Interviewer: The target is a bacterial DUF2958 domain-containing protein, with this sequence: MKLLTKEIERQLPPLGANENDPDPIAWVKFFTPDSNWTWYGMEYDPEKRIFFGLVHGFETEYGHFSLDELEQARGLLGLPVERDKFFTPTPASDLE

The starting minibinder is: NPPSPEERSLITQIFEAKKKFVAATAAAENASPSETKLLRELHEIREALTPKLHRLIQQLADAIAERLGGDFTQREKMQLAWVALNQ

Folding the sequences together gives this model.
Amino acid sequence: MKLLTKEIERQLPPLGANENDPDPIAWVKFFTPDSNWTWYGMEYDPEKRIFFGLVHGFETEYGHFSLDELEQARGLLGLPVERDKFFTPTPASDLE
Amino acid sequence: NPPSPEERSLITQIFEAKKKFVAATAAAENASPSETKLLRELHEIREALTPKLHRLIQQLADAIAERLGGDFTQREKMQLAWVALNQ
């Protein structure tokens, strides 16, 4: 499955765009079906292929994450990362 | 120190849930975009299986950690589960 579509990419602001926004919008959700990891993309740099957003893994924290690394990642059972096709743009405050 | 009967049962349940998840994924990929009811049903199946897989894998990790008697971090417990699932 394609993780980042052109439609979603157009909606994502560049890195740093939410600097003064206390409750930025997550535009995309990625997840592992076979590990308990979720990535919410809030900002994206198309040249570096890097997001900024909320990462739910062993801990929940804001950070940067690579689209290239997500495309290569596999969970505990060898399943690839997926994009939640039913995710709607969601404020960060509703993700925690 | 061999895996317990509980651990073996969890492993079986995990692989059964994985098979169902993979089958639903393949069915969704093969469906026509116009088959909206089928696509919704397959999504619901996959949405139900995801938390089940997460729960079963965590239970396996916890069971292995308890049997080994160590003070394992969550990351270490997941590594124990990975080893068990790839044997």
């Amino acid at each position: 499955m394609k993780l980042l579509t052109k439609e979603i990419e157009r909606q994502l602001p560049p890195l740093g765009a939410n600097e003064n926004d206390p409750d930025p919008i997550a535009w995309v959700k990625f997840f592992t079906p076979d590990s308990n990891w979720t990535w919410y993309g809030m900002e994206y740099d198309p040249e570096k292929r890097i997001f900024f957003g909320l990462v739910h893994g062993f801990e929940t924290e804001y950070g940067h994450f690579s689209l290239d690394e997500l495309e290569q990642a596999r969970g505990l059972l060898g399943l690839p990362v997926e994009r939640d096709k039913f995710f709607t743009p969601t404020p960060a405050s509703d993700l925690e | 120190n061999p895996p317990s009967p509980e651990e073996r049962s969890l492993i079986t349940q995990i692989f059964e849930a994985k098979k169902k998840f993979v089958a639903a994924t393949a069915a969704a990929e093969n469906a026509s975009p116009s088959e909206t009811k089928l696509l919704r049903e397959l999504h619901e199946i996959r949405e139900a299986l995801t938390p089940k897989l997460h729960r079963l894998i965590q239970q396996l990790a916890d069971a292995i950690a308890e049997r080994l008697g160590g003070d394992f971090t969550q990351r270490e417990k997941m590594q124990l589960a990975w080893v068990a699932l790839n044997q």

Designer: All structures and binding effects here are computed, not measured.

Interviewer: The first step mutates the binder: F to M at position 15, R to N at position 40 and R to P at position 75. Would this variant bind less well than the starting sequence?

Designer: No, it is predicted to bind about as well, so the start remains the parent sequence. M15 only grazes target L77, which F15 rests against, but binder I57 picks up that leucine. Position 75 still meets target F58, and position 40 has no stable contact either way.

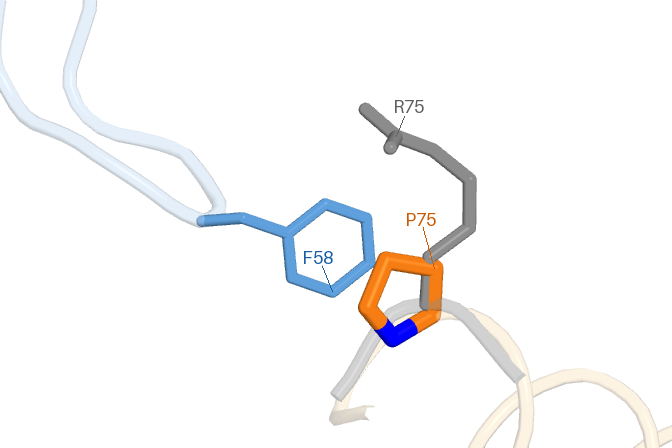
R to P at position 75 beside target F58, with the old side chain gray, the new one orange and target residues blue. Throughout, dashed lines are the polar contacts of just the one model drawn; the description keeps to bonds found in a majority of the models.

Interviewer: Is binding lower or higher after L to M at position 53?

Designer: Higher, by prediction, and this becomes the parent sequence. In the binder's second helix, L53 only brushes target P33 and L77, whereas M53 settles against target P33 and L79. The longer, flexible methionine probably reaches this nonpolar patch more easily. Binder I57 also trades target D34 for L77, and binder H54 loses a hydrogen bond to the target's T32 backbone.

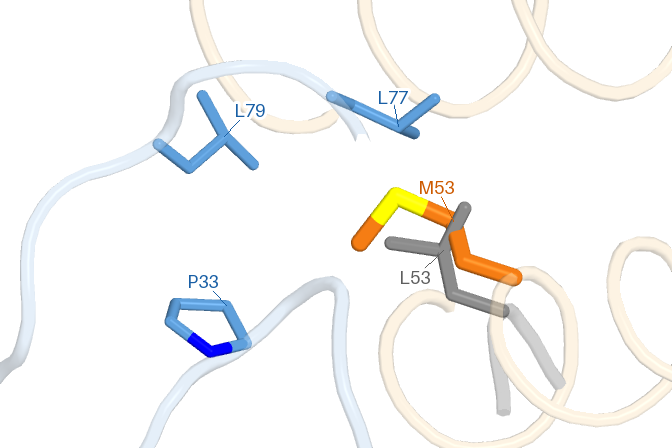
L to M at position 53, with target P33, L77 and L79.

Interviewer: Does binding tighten with R to Y at position 40, R to L at position 46, Q to R at position 74 and R to K at position 75?

Designer: No, predicted binding is far weaker. Leucine cannot keep the salt bridge from binder R46 to target E82, a plausible cost. Binder positions 75 and 78 also loosen their hold on target F58, although R74 keeps that contact. Y40 finds no partner.

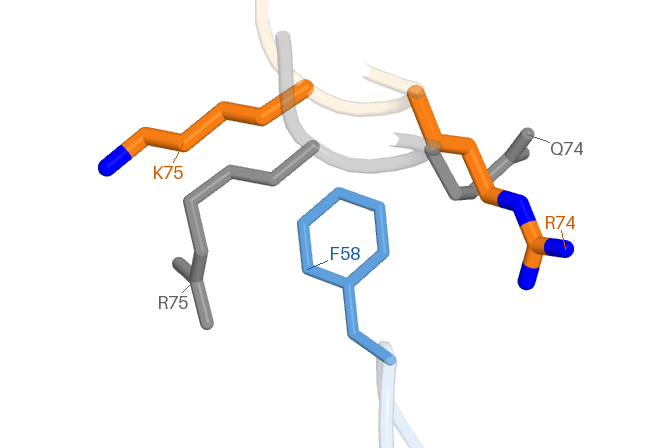
Q to R at position 74 and R to K at position 75, with target F58.

Interviewer: What happens if we go with A to D at position 28?

Designer: Predicted binding gets much weaker. A28, in the binder's first helix, has no stable target contact, and the variant cannot be placed reliably, so the contacts don't explain the drop.

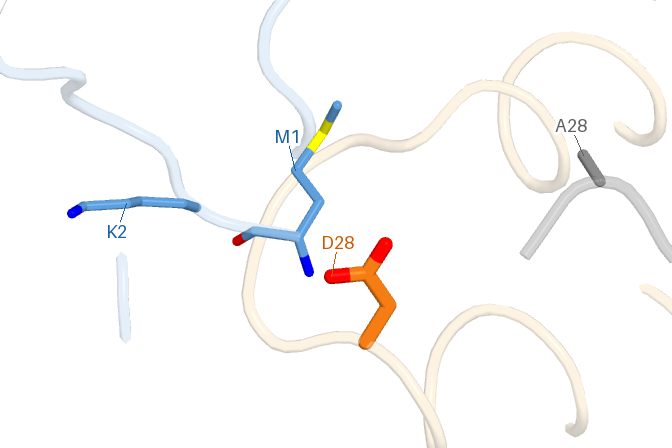
A to D at position 28, overlaid on the parent's pose, with target M1 and K2.

Interviewer: Take H to Q at position 43, R to Q at position 46, H to F at position 54 and N to Q at position 86. Would that bind less well?

Designer: Yes, far less well in the prediction. F54 leans on target N36 but cannot make histidine's hydrogen bonds to the backbone of target P33 and S35. Neutral Q46 gives up the salt bridge to target E82. Binder positions 43 and 86 keep similar contacts, so the two polar losses are likelier causes, though contacts with target F58 and L79 also slip.

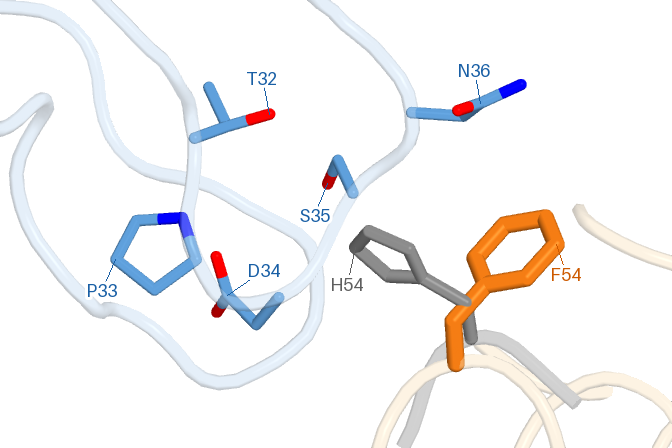
H to F at position 54, with the target loop from T32 to N36.

Interviewer: Is binding lower or higher after F to Y at position 21?

Designer: Neither; it is predicted to be essentially the same, and the parent sequence stays. Both rings reach from the first helix to target P33 and L79. Tyrosine adds a hydrogen bond to target E82, perhaps only repaying the cost of taking its hydroxyl out of water.

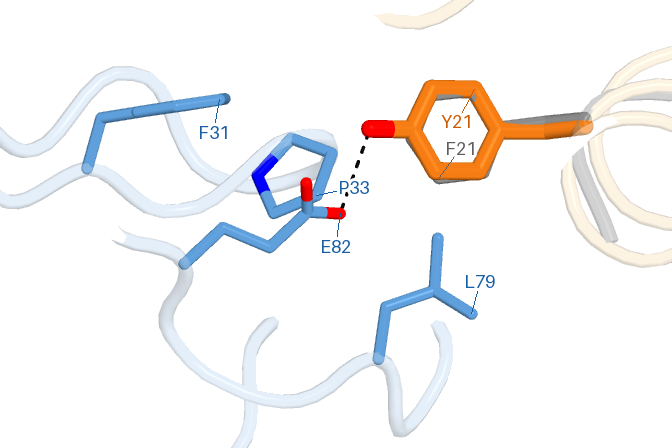
F to Y at position 21, with target F31, P33, L79 and E82.

Interviewer: Does it bind more tightly with F to Y at position 21, R to K at position 46 and W to Y at position 82 together?

Designer: Yes, modelled binding is tighter, and all three carry forward. Y21 again hydrogen-bonds to target E82, K46 preserves the salt bridge to it, and binder Y82, in the third helix, covers target L76 as tryptophan does. Binder R40 gains target F86, while binder M78 leaves target F58. Y21 alone makes no clear difference, so the gain seems to need at least one of the other mutations.

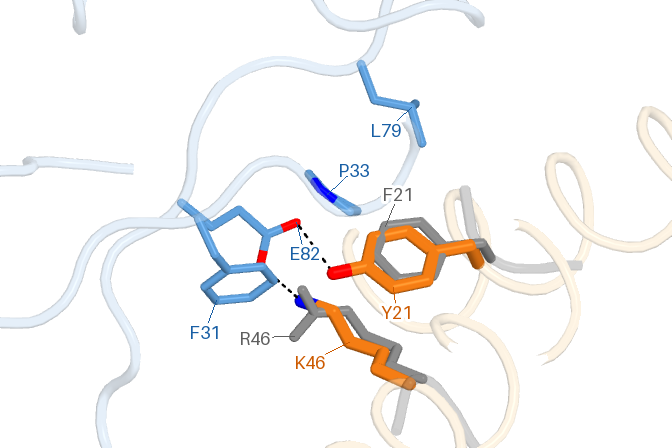
F to Y at position 21 and R to K at position 46, with target F31, P33, L79 and E82.

Interviewer: What happens with K to P at position 18, Y to F at position 21, R to N at position 40 and H to N at position 54?

Designer: Computed binding gets far weaker, with no dependable placement. In the parent sequence, K18 lies along target L77 and L79 and hydrogen-bonds to the L77 backbone. Proline would remove that bond and may kink the helix, while the shorter N54 may miss the target's P33 loop. This step doesn't separate the four mutations.

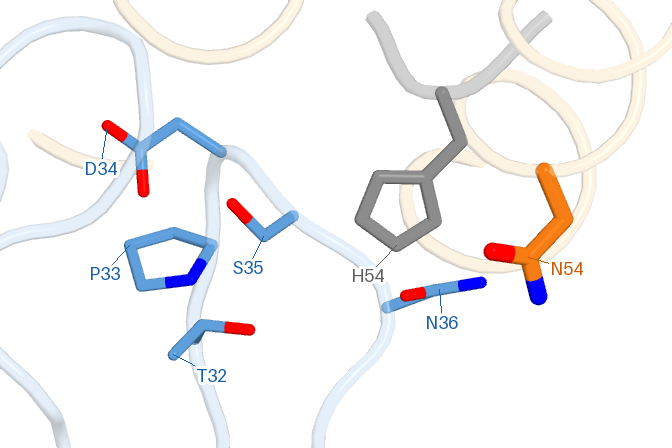
H to N at position 54, with target residues T32 to N36.

Interviewer: Would it bind less well with E to V at position 29, K to G at position 46, H to Y at position 54 and N to K at position 86?

Designer: Yes, it is expected to bind much less well, and its position on the target is uncertain. Binder positions 29 and 86 have little contact to lose. But G46 cannot pair with target E82, and Y54 may be too bulky for the loop where histidine bonds to the backbone of target P33 and N36.

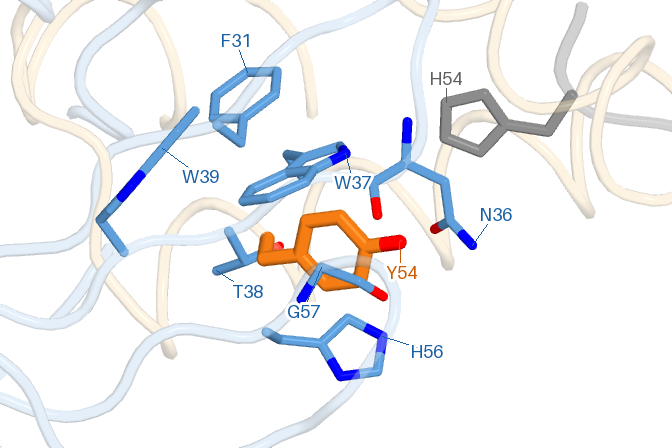
H to Y at position 54, overlaid on the parent's pose, with target residues including F31, N36 and W37.

Interviewer: Is binding lower or higher after T to V at position 50?

Designer: Neither; the prediction is about level, so T50 stays. The similarly shaped valine also sits on target P33, suggesting the hydroxyl is dispensable. Binder H54 loses its contacts with target N36 at no evident cost.

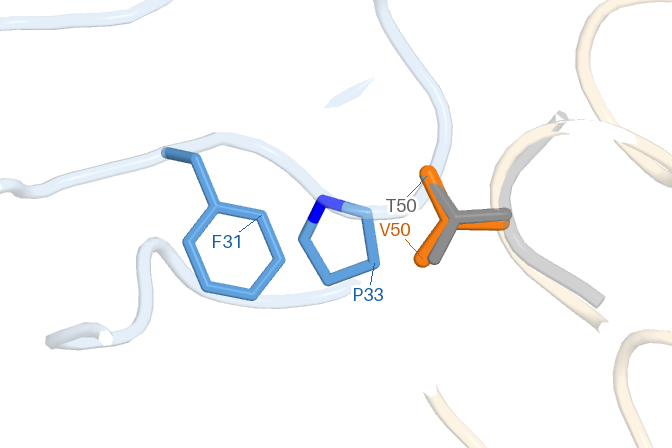
T to V at position 50, with target F31 and P33.

Interviewer: Does K to R at position 18 make it bind more tightly?

Designer: No, predicted binding is essentially unchanged, and K18 stays. Both residues offer a long stalk to target L77 and L79 and a hydrogen bond to the L77 backbone, which probably makes them interchangeable.

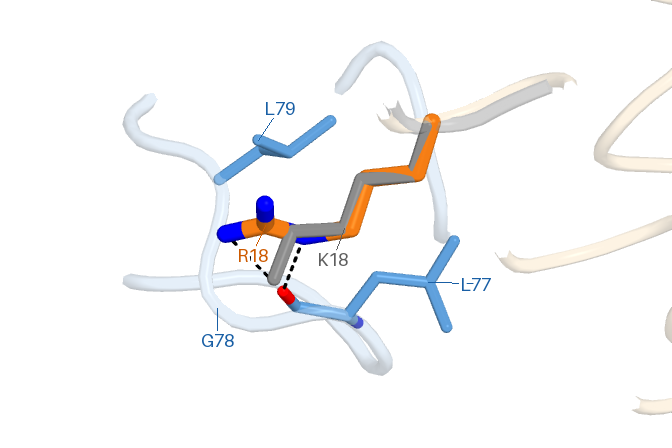
K to R at position 18, with target L77, G78 and L79.

Interviewer: What happens if we put A to D at position 28 into the current parent sequence?

Designer: Binding again gets much weaker in the prediction. Alanine has no lasting target contact to lose, and the aspartate variant has no trustworthy placement, so the cause remains unclear.

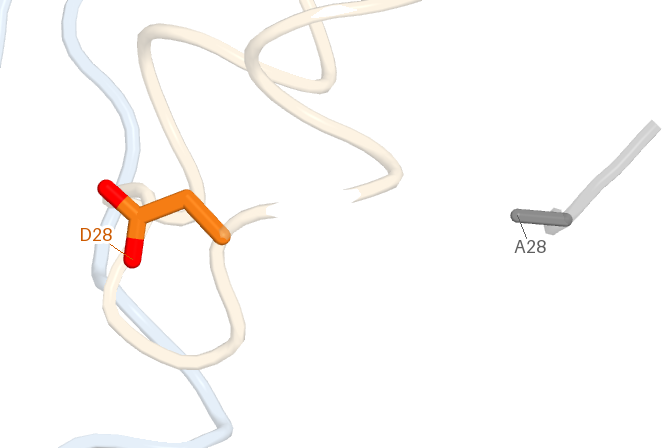
A to D at position 28, overlaid on the parent's pose, with no target residue near enough to draw.

Interviewer: Would it bind less well with A to D at position 28, E to Y at position 29, T to I at position 50 and R to H at position 75?

Designer: No, it is predicted to bind better, and all four enter the parent sequence. D28 now forms a salt bridge with target K85. The larger, nonpolar I50 reaches target F31 as well as P33. Binder H54 gains hydrogen bonds to the target's S35 backbone and N36 side chain, losing one to the N36 backbone. Position 29 stays off the target, and H75 only skims target F58. Since D28 alone is harmful, its companions presumably help accommodate it, but no single mutation can take the credit.

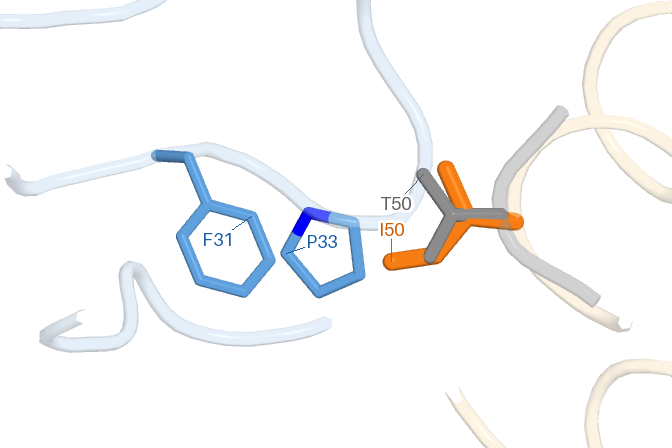
T to I at position 50, with target F31 and P33.

Interviewer: Is binding lower or higher after Y to H at position 21, D to A at position 28, I to V at position 57 and Y to L at position 82?

Designer: Much lower, as computed. H21 keeps target P33 and L79 but loses E82, and A28 forfeits the bridge to target K85. V57 shifts from target L77 to L76, which binder L82 still touches, and binder M53 moves from target P33 to L77. Lost polar links and rearranged packing may both contribute.

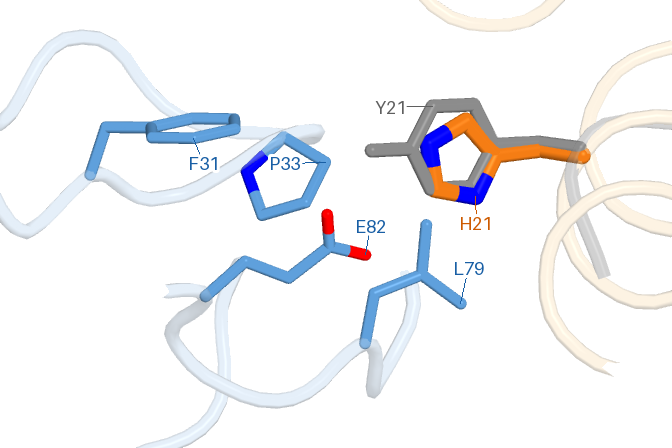
Y to H at position 21, with target F31, P33, L79 and E82.

Interviewer: Does it bind more tightly with K to I at position 18, I to W at position 50 and M to F at position 78?

Designer: No, predicted binding is far weaker, and no convincing complex emerges. I18 cannot supply lysine's hydrogen bond to target L77, and W50 may crowd target F31 and P33. Binder M78 only grazes target L76 beforehand, so its part is hard to judge.

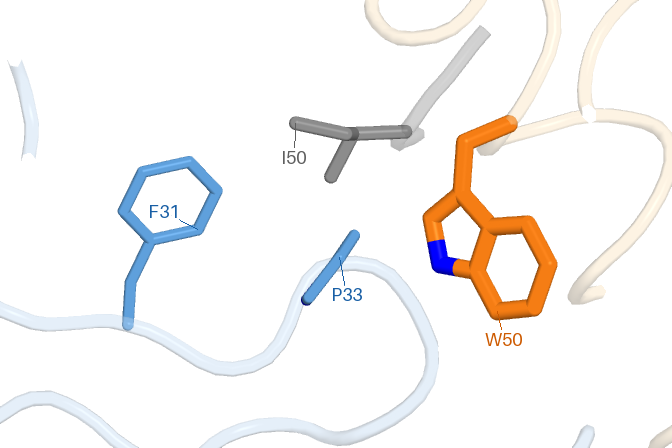
I to W at position 50, overlaid on the parent's pose, with target F31 and P33.

Interviewer: What happens with Y to M at position 21, M to E at position 53 and Y to G at position 82?

Designer: Modelled binding gets far weaker, with no reliable arrangement. Each mutation could hurt: E53 brings a charge to the target's nonpolar P33 and L79, M21 lacks the hydroxyl that meets target E82, and G82 leaves no side chain for target L76.

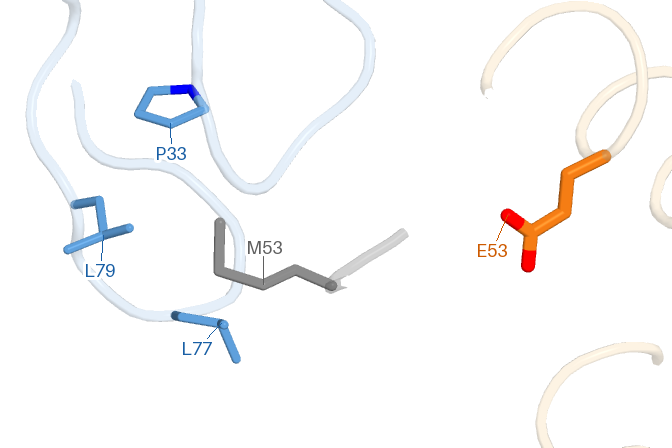
M to E at position 53, overlaid on the parent's pose, with target P33, L77 and L79.

Interviewer: Would it bind less well with H to N at position 43, I to R at position 50 and A to R at position 84?

Designer: No, about as well by prediction, so the parent sequence stands. N43 keeps the contact with target F86, and binder position 84 remains off the interface. R50 still lies against target F31 and P33, probably using its flexible hydrocarbon stalk in isoleucine's place.

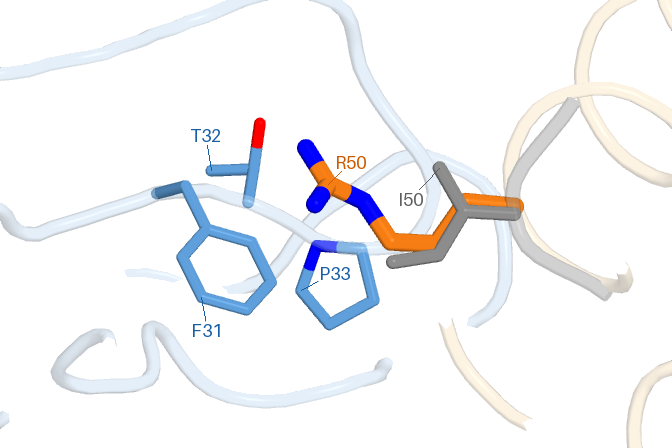
I to R at position 50, with target F31, T32 and P33.

Interviewer: Which design comes out best overall?

Designer: The one combining Y21, D28, Y29, K46, I50, M53, H75 and Y82. It is predicted to bind far better than the start, with a confidently modelled interface. Its sequence is: NPPSPEERSLITQIFEAKKKYVAATAADYNASPSETKLLRELHEIKEALIPKMHRLIQQLADAIAERLGGDFTQHEKMQLAYVALNQ

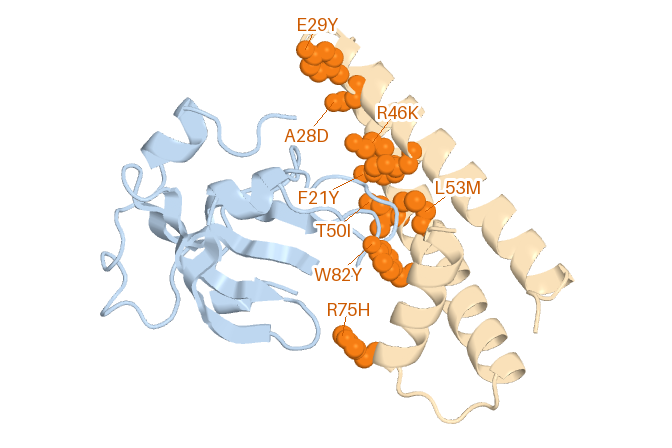
The whole final complex, with the target pale blue, the binder pale orange and side chains that differ from the start as orange spheres.

Interviewer: What does this target want from a binder?

Designer: The predictions favor nonpolar cover for target F31, P33, L76, L77 and L79. On the binder, that means methionine at 53, tyrosines at 21 and 82, and I14, I57 and L85 around target L77. Position 50 carries isoleucine but tolerates threonine, valine or arginine in the settings tried.

They also favor polar anchors around that patch: lysine or arginine at 18 for the target's L77 backbone, a positive charge at 46 for target E82, and histidine at 54 for the target loop from P33 to N36. Aspartate at 28 can pair with target K85, but is best avoided as a lone mutation. Binder positions 40, 43 and 75 are more forgiving.

The predictions argue against neutralizing position 46, replacing H54, or introducing P18, I18, W50, E53 or G82 into the binder, though each of those warnings comes from mutations made in groups.